# Fitting a helical minibinder to a bacterial DUF4258 protein

The target is a bacterial protein containing DUF4258, a domain of unknown function. The site lies mostly on its strands, which present Tyr38, Arg41, Lys54 and Glu60 alongside the nonpolar Val56, Val58, Val65, Ile67 and Met70. Nearby are Thr7 and Gly39 in loops and His9 in a helix.

Target sequence: MTRIIYTVHAKERMAVRGITDQMVHEALEVPDERGIGYGSRTLAYRRFAQGRIKVVYVEEKEQIVVITVMWED

The starting binder has 88 residues, and its position on the target is uncertain.

Starting sequence: PSLSEVEDLLYLADYYKDKAKREGLRLSPSTIRLAREILSAAISMGVKDIETLEKFKKAIKEKDAAKSFSYAVILLEELVEMLKRAAQ

The two are predicted to dock like this:
């Protein structure tokens, strides 16, 4: 299983925005859409009852680094 | 790039700065690509901190990850401020 690492910024945004580790894990495991962000960043989207989240991340060799997370309707 | 895209680069550079300092890492092929992406953005957007820009170039050439991402953070902070002023 790929390890998920959060930047300090990502954890701060999750706390402020009410997005849990489990929601991020589910978005990365079973996204309803993936996309390509600026440069080599990757996007994962997943809808929950509260709304749709967007996870901005990069893949490293054996881990994923989550840069930020936000609600996107 | 947009403000949010430059901010994402800043957060990633800060992550690699801390990781490189903890683990004593050198730049790898993937982190060289990231560092060069940041360098290109700094040059094209016209950062004013030329001293840091030149130190950044040197650190990349030496494959010094901790220094490279430390300088990258400084330059990206200037780019963020530049974009915030342009949005006002």
């Amino acid at each position: 299983m790929t390890r998920i690492i959060y930047t300090v910024h990502a954890k701060e945004r999750m706390a402020v925005r009410g997005i849990t580790d489990q929601m991020v894990h589910e978005a990365l495991e079973v996204p309803d859409e993936r996309g390509i962000g600026y440069g080599s960043r990757t996007l994962a989207y997943r809808r929950f009852a509260q709304g749709r989240i967007k996870v901005v991340y990069v893949e490293e060799k054996e881990q994923i680094v989550v840069i930020t997370v936000m609600w996107e309707d | 790039p947009s403000l949010s895209e430059v901010e994402d680069l800043l957060y990633l550079a800060d992550y690699y700065k801390d990781k490189a300092k903890r683990e004593g890492l050198r730049l790898s092929p993937s982190t060289i690509r990231l560092a060069r992406e940041i360098l290109s953005a700094a040059i094209s957007m016209g950062v004013k901190d030329i001293e840091t820009l030149e130190k950044f170039k040197k650190a990349i050439k030496e494959k010094d990850a901790a220094k490279s991402f430390s300088y990258a953070v400084i330059l990206l902070e200037e780019l963020v401020e530049m974009l915030k002023r342009a949005a006002q």

All structures and binding effects here are computed, not measured. Each round edits the reference, meaning the best design so far, and is judged against it.

## Helix 1 and the binder's tail

Round 1 tries Y16F in helix 1. Basically, it pushes predicted binding downward. The edit removes a hydroxyl and keeps the ring, but neither version settles on the target, so contacts cannot explain the loss. The binder keeps Tyr16.

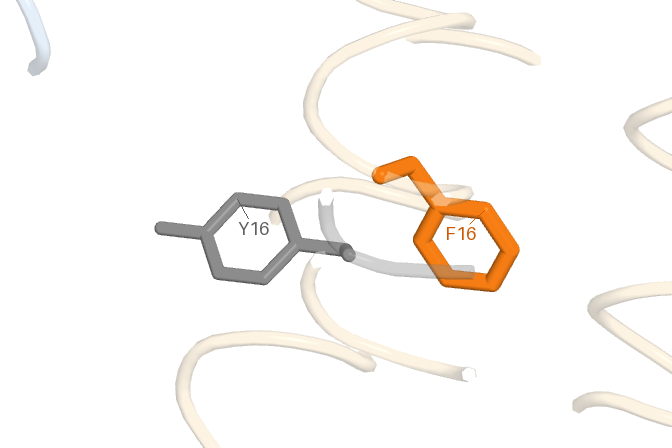
Y16F, with the old binder laid onto the new pose and no target residue close enough to draw; close-ups show old side chains in gray, new ones in orange and target residues in blue. The close-ups each come from a single predicted structure, whose polar contacts are dashed; the discussion ignores those that don't recur across predictions.

With A86E in round 2, the binder is predicted to bind just about as tightly. This adds a negative charge near the end of helix 4. The docking stays uncertain, and the reference stands.

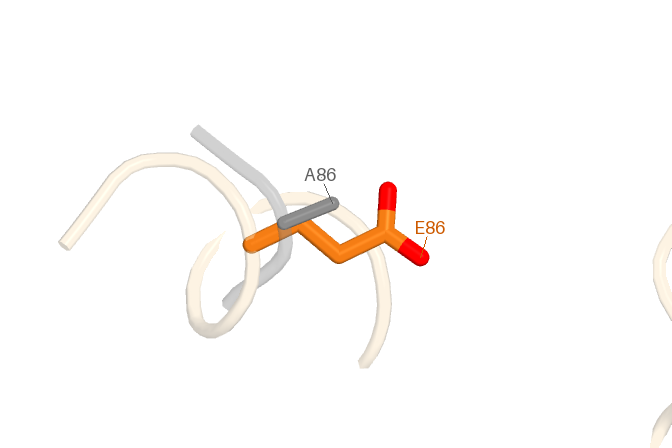
A86E, with no target residue near enough to show.

Round 3's D8E variant is predicted to bind the target better, and becomes the reference. Where Asp8 gave no reliable placement, the binder's Glu8 forms salt bridges with target Arg41 and Lys54 and rests against Arg41, Val56 and Met70. Both residues are acidic, but glutamate is one carbon longer, which probably lets it reach both positive charges.

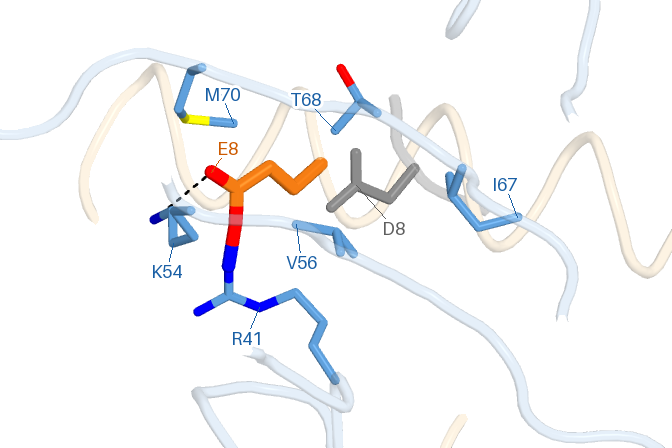
D8E among target Arg41, Lys54, Val56, Ile67, Thr68 and Met70.

Once E8W is made in round 4, the binder is expected to grip far more loosely than the reference. The defined pose disappears, and Glu8's salt bridges with it. Tryptophan offers plenty of nonpolar surface, but no charge to pair with the target's Arg41 and Lys54. Glu8 stays.

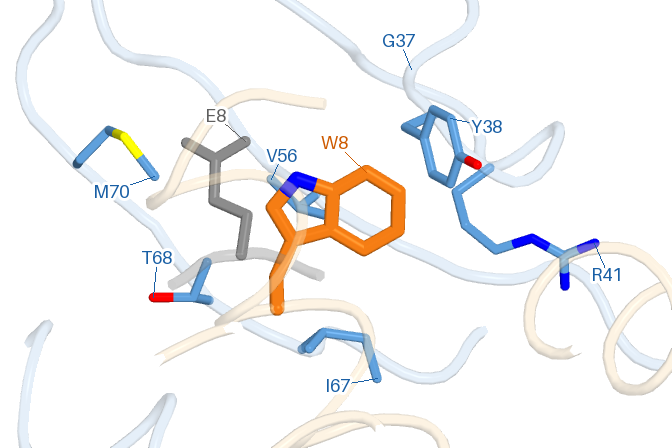
E8W with target Gly37, Tyr38, Arg41, Val56, Ile67, Thr68 and Met70.

## Helix 1 along the target's strands and His9

In round 5, Y11A leaves the binder's predicted hold tighter, and is carried forward. The binder's Tyr11 lay against target His9 and Thr68, whereas Ala11 only grazes His9 and Ile67. One helical turn along, the binder's Tyr15 gains contact with target Thr7. Removing the ring may let the helix sit more comfortably.

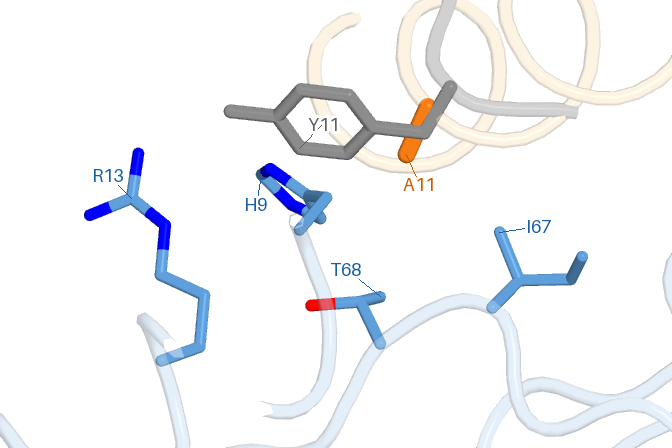
Y11A near target His9, Arg13, Ile67 and Thr68.

Round 6's sequence, containing A11V, is predicted to bind far more loosely. Val11 presses on target Thr7, His9 and Ile67, making fuller contact than alanine, yet it fares worse than the reference by a wider margin than alanine gained over tyrosine. Size alone is therefore an unlikely explanation. Valine branches right beside the backbone, which suits helices poorly and may crowd this spot. Ala11 stays.

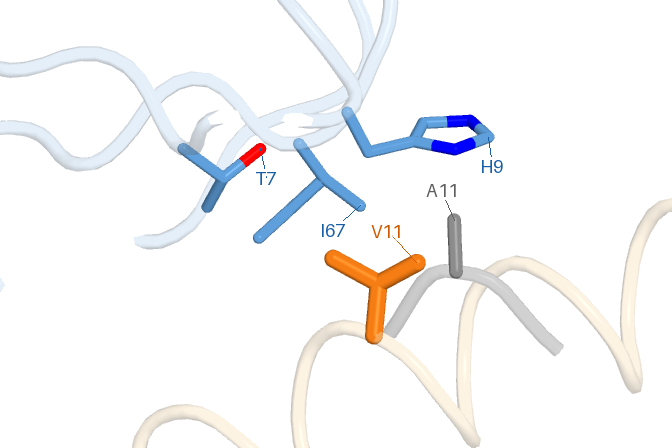
A11V beside target Thr7, His9 and Ile67.

Round 7 tries A87S in helix 4. Basically, it moves predicted binding nowhere. Neither residue touches the target consistently, and although the binder's Tyr15 loses contact with target Thr7, that carries no evident cost. The edit is not kept.

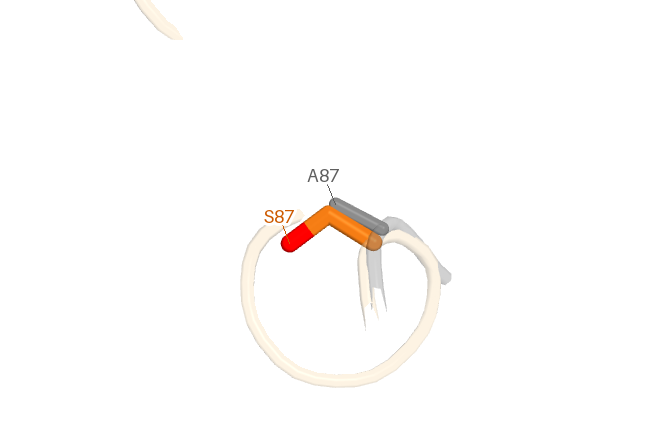
A87S, with no target residue within drawing range.

With E8Y in round 8, the modelled binder appears to bind far less tightly. Tyrosine can hydrogen-bond, but it cannot replace Glu8's salt bridges to target Arg41 and Lys54, and the placement becomes unreliable. Taken with aspartate and tryptophan, this suggests the position needs both negative charge and reach. Glu8 remains.

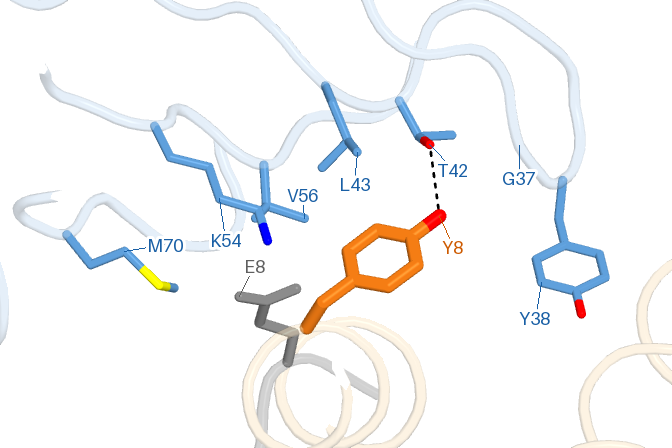
E8Y with target Gly37, Tyr38, Thr42, Leu43, Lys54, Val56 and Met70.

Round 9's Y15L variant is predicted to bind worse. The binder's Tyr15 lies across target Thr7, Val65 and Ile67 and hydrogen-bonds to Glu60, while Leu15 keeps only Thr7.

The binder also shifts. Its Glu5 and Glu8 lose their salt bridges to target Arg41, and new contacts appear: Glu5 with target Tyr38, Glu8 with Ile67, and Ala11 with Thr7. Tyrosine's ring and hydroxyl seem to hold the whole helix in register, and Tyr15 is retained.

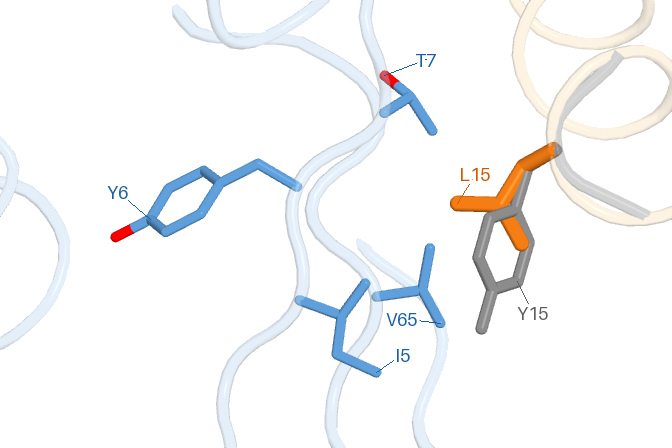
Y15L, with the old binder laid onto the new pose, near target Ile5, Tyr6, Thr7 and Val65.

Once L12I and Y15I are made together in round 10, the binder is expected to grip far more loosely. Leu12 rested on target Ile67 next to Tyr15, but the edited binder finds no dependable pose. Both isoleucines branch near the backbone, and Tyr15's hydrogen bond is gone. The blame cannot be divided, and both edits are dropped.

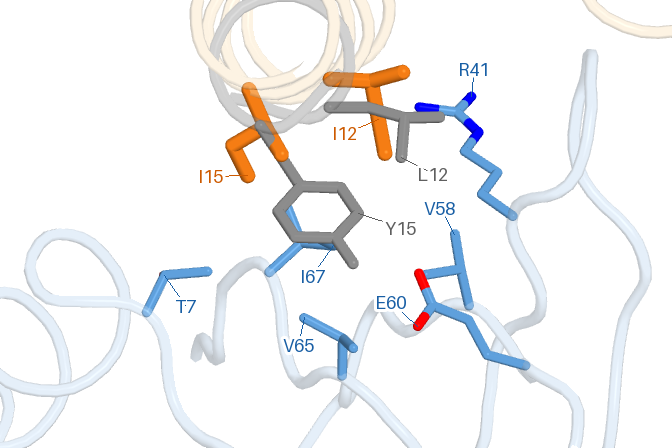
L12I and Y15I with target Thr7, Arg41, Val58, Glu60, Val65 and Ile67.

## Helices 1 and 2 around the target's Tyr38

In round 11, A11Y and E37H together leave the predicted hold looser. The binder's Tyr11 returns to target His9 and Thr68. In helix 2, Glu37 made a backbone hydrogen bond to target Tyr38, bonded to the backbone of Gly39 and Ser40, and touched Gly39. His37 keeps only that last contact, and the binder's Leu34 leaves Gly39.

Round 5 already favored alanine at position 11, so that reversal could account for the loss, leaving histidine's effect unclear. Neither edit is kept.

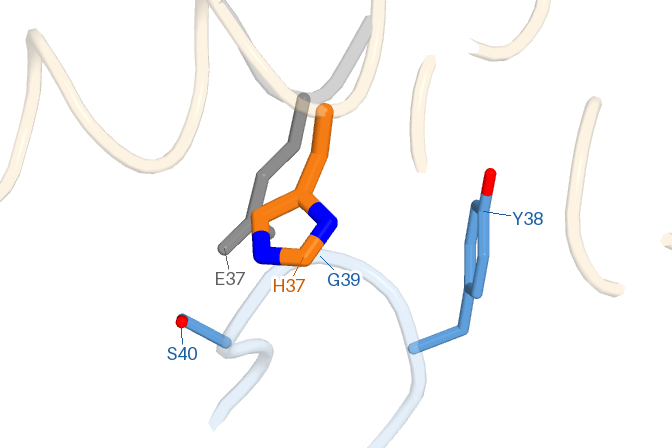
E37H beside target Tyr38, Gly39 and Ser40.

Round 12's sequence, containing L9V and L12Y, is predicted to bind far more loosely. The binder's Leu9 sat against target Tyr38 and Arg41, and Leu12 against Ile67. After the edits there is no settled pose. Valine may be too short or tyrosine too bulky, but this pair cannot tell us which. Both leucines stay.

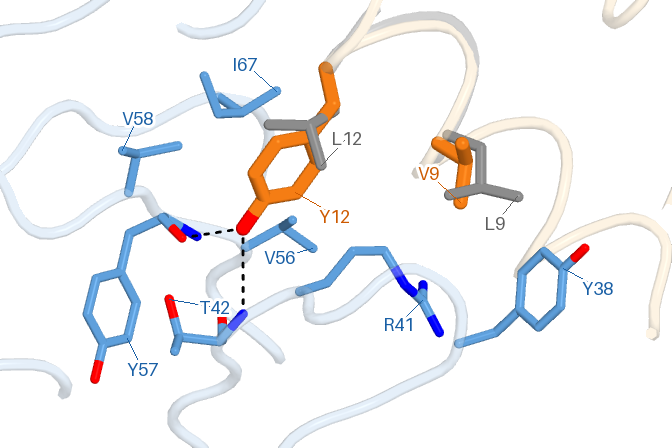
L9V and L12Y with target Tyr38, Arg41, Thr42, Val56, Tyr57, Val58 and Ile67.

Round 13 tries E37A alone. Basically, it pushes predicted binding sharply upward, giving a new reference. The binder's Ala37 gives up glutamate's contacts with target Gly39 and Ser40, but keeps the backbone hydrogen bond to Tyr38 and now nestles against that residue. The binder's Ala41 gains its own backbone hydrogen bond to Tyr38.

A small side chain probably lets helix 2 approach the tyrosine more closely. That seems worth more than glutamate's hydrogen bonds, which come at the cost of pulling a charge away from water.

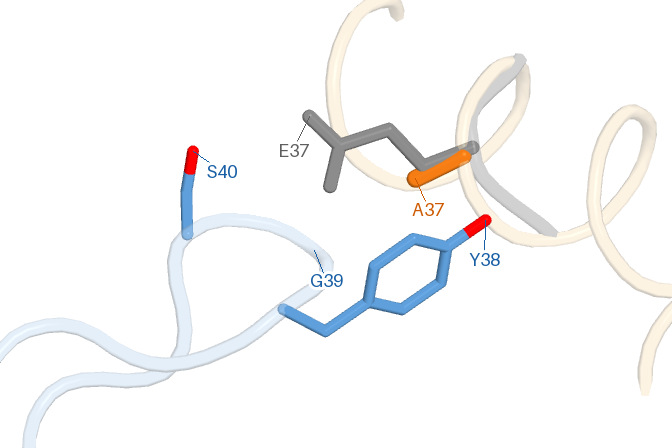
E37A next to target Tyr38, Gly39 and Ser40.

With Y15M in round 14, the modelled binder appears to bind far less tightly, and its position becomes uncertain. Methionine is long and flexible but, like leucine and isoleucine, lacks the ring that covers target Val65 and Ile67 and the hydroxyl that reaches Glu60. Tyr15 stays.

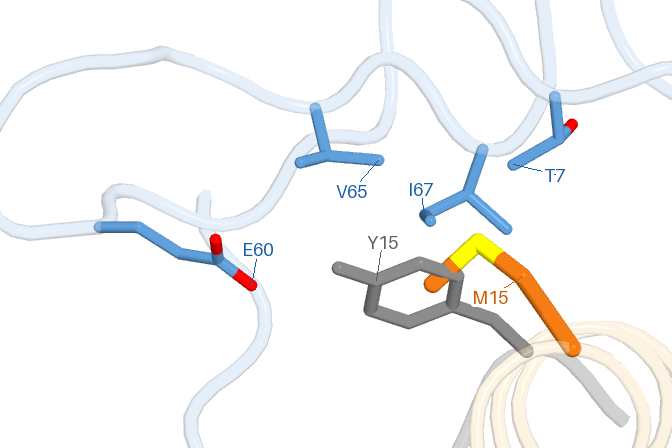
Y15M with target Thr7, Glu60, Val65 and Ile67.

Round 15's variant, combining A41M and T52S, is predicted to bind better, and both edits carry forward. The binder's Met41 touches target Tyr38 as Ala41 did, though without the backbone hydrogen bond. Binder Pro1 loses contact with Tyr38, and Glu5 stops resting against target Arg41. Position 52, in helix 3, makes no lasting target contact either way.

Methionine can mold itself to an aromatic ring, but these contacts do not explain the gain, and neither edit can claim it alone.

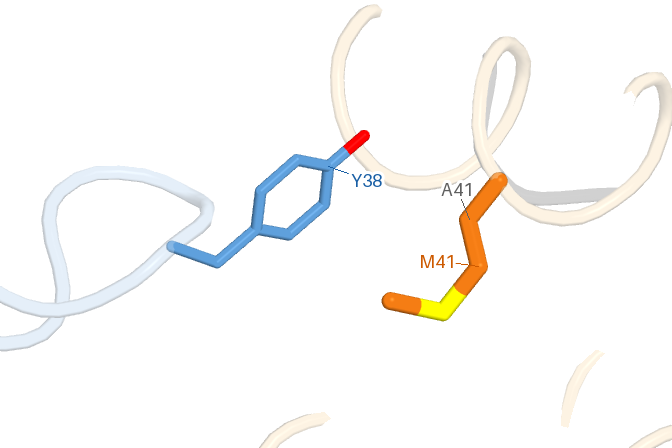
A41M beside target Tyr38.

Once M41F is made in round 16, the binder is expected to grip far more loosely. Its Phe41 still touches target Tyr38, but its Leu9 no longer does. The rigid ring may disturb a shared fit that alanine and flexible methionine both allow. Met41 is retained.

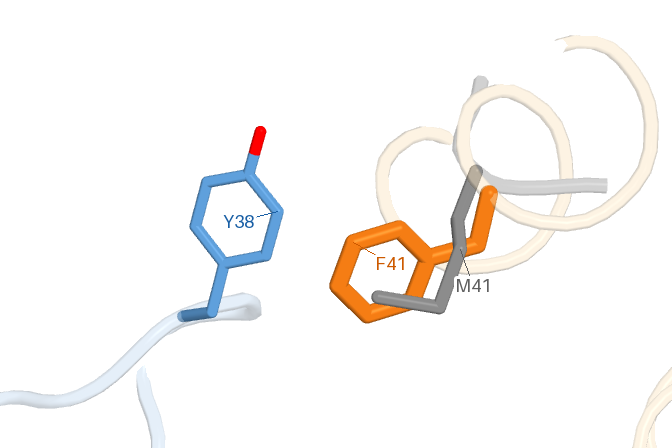
M41F beside target Tyr38.

## What this target wants

The best design is the one from round 15, carrying D8E, Y11A, E37A, A41M and T52S. It has a well-defined modelled interface and is predicted to bind far better than the start.

Final sequence: PSLSEVEELLALADYYKDKAKREGLRLSPSTIRLARAILSMAISMGVKDIESLEKFKKAIKEKDAAKSFSYAVILLEELVEMLKRAAQ

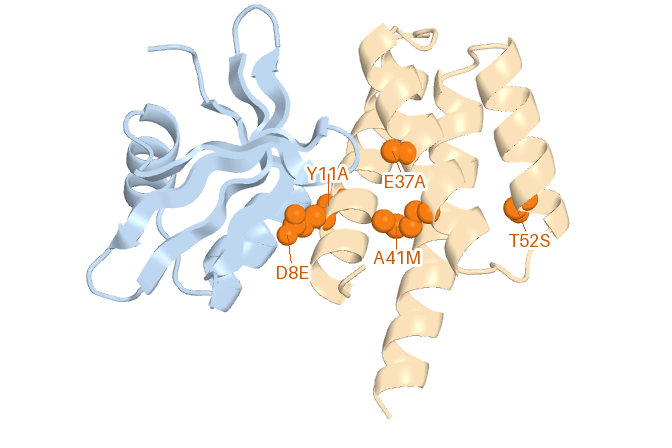
The whole final complex, with the target in pale blue, the binder in pale orange and side chains that differ from the start as orange spheres.

On helix 1, the predictions favor glutamate at position 8 to pair with target Arg41 and Lys54, supported by Glu5 on Arg41. They favor alanine at 11 beside target His9, and tyrosine at 15 to cover target Val58, Val65 and Ile67 while hydrogen-bonding to Glu60. The binder's Leu12 on Ile67, Tyr16 on Val58 and Lys19 paired with Glu60 complete this face.

Around target Tyr38, they favor nonpolar side chains that leave one another room: the binder's Leu9, a small Ala37 and a flexible Met41, with Leu34 against neighboring Gly39. The evidence for the leucines at 9 and 12 and for methionine over alanine at 41 comes only from paired edits.

The predictions discourage aspartate or aromatics at binder position 8, valine or tyrosine at 11, nonaromatic replacements at 15, phenylalanine at 16 or 41, and glutamate at 37. Here, a side chain that fits counts for more than one that simply touches more of the target.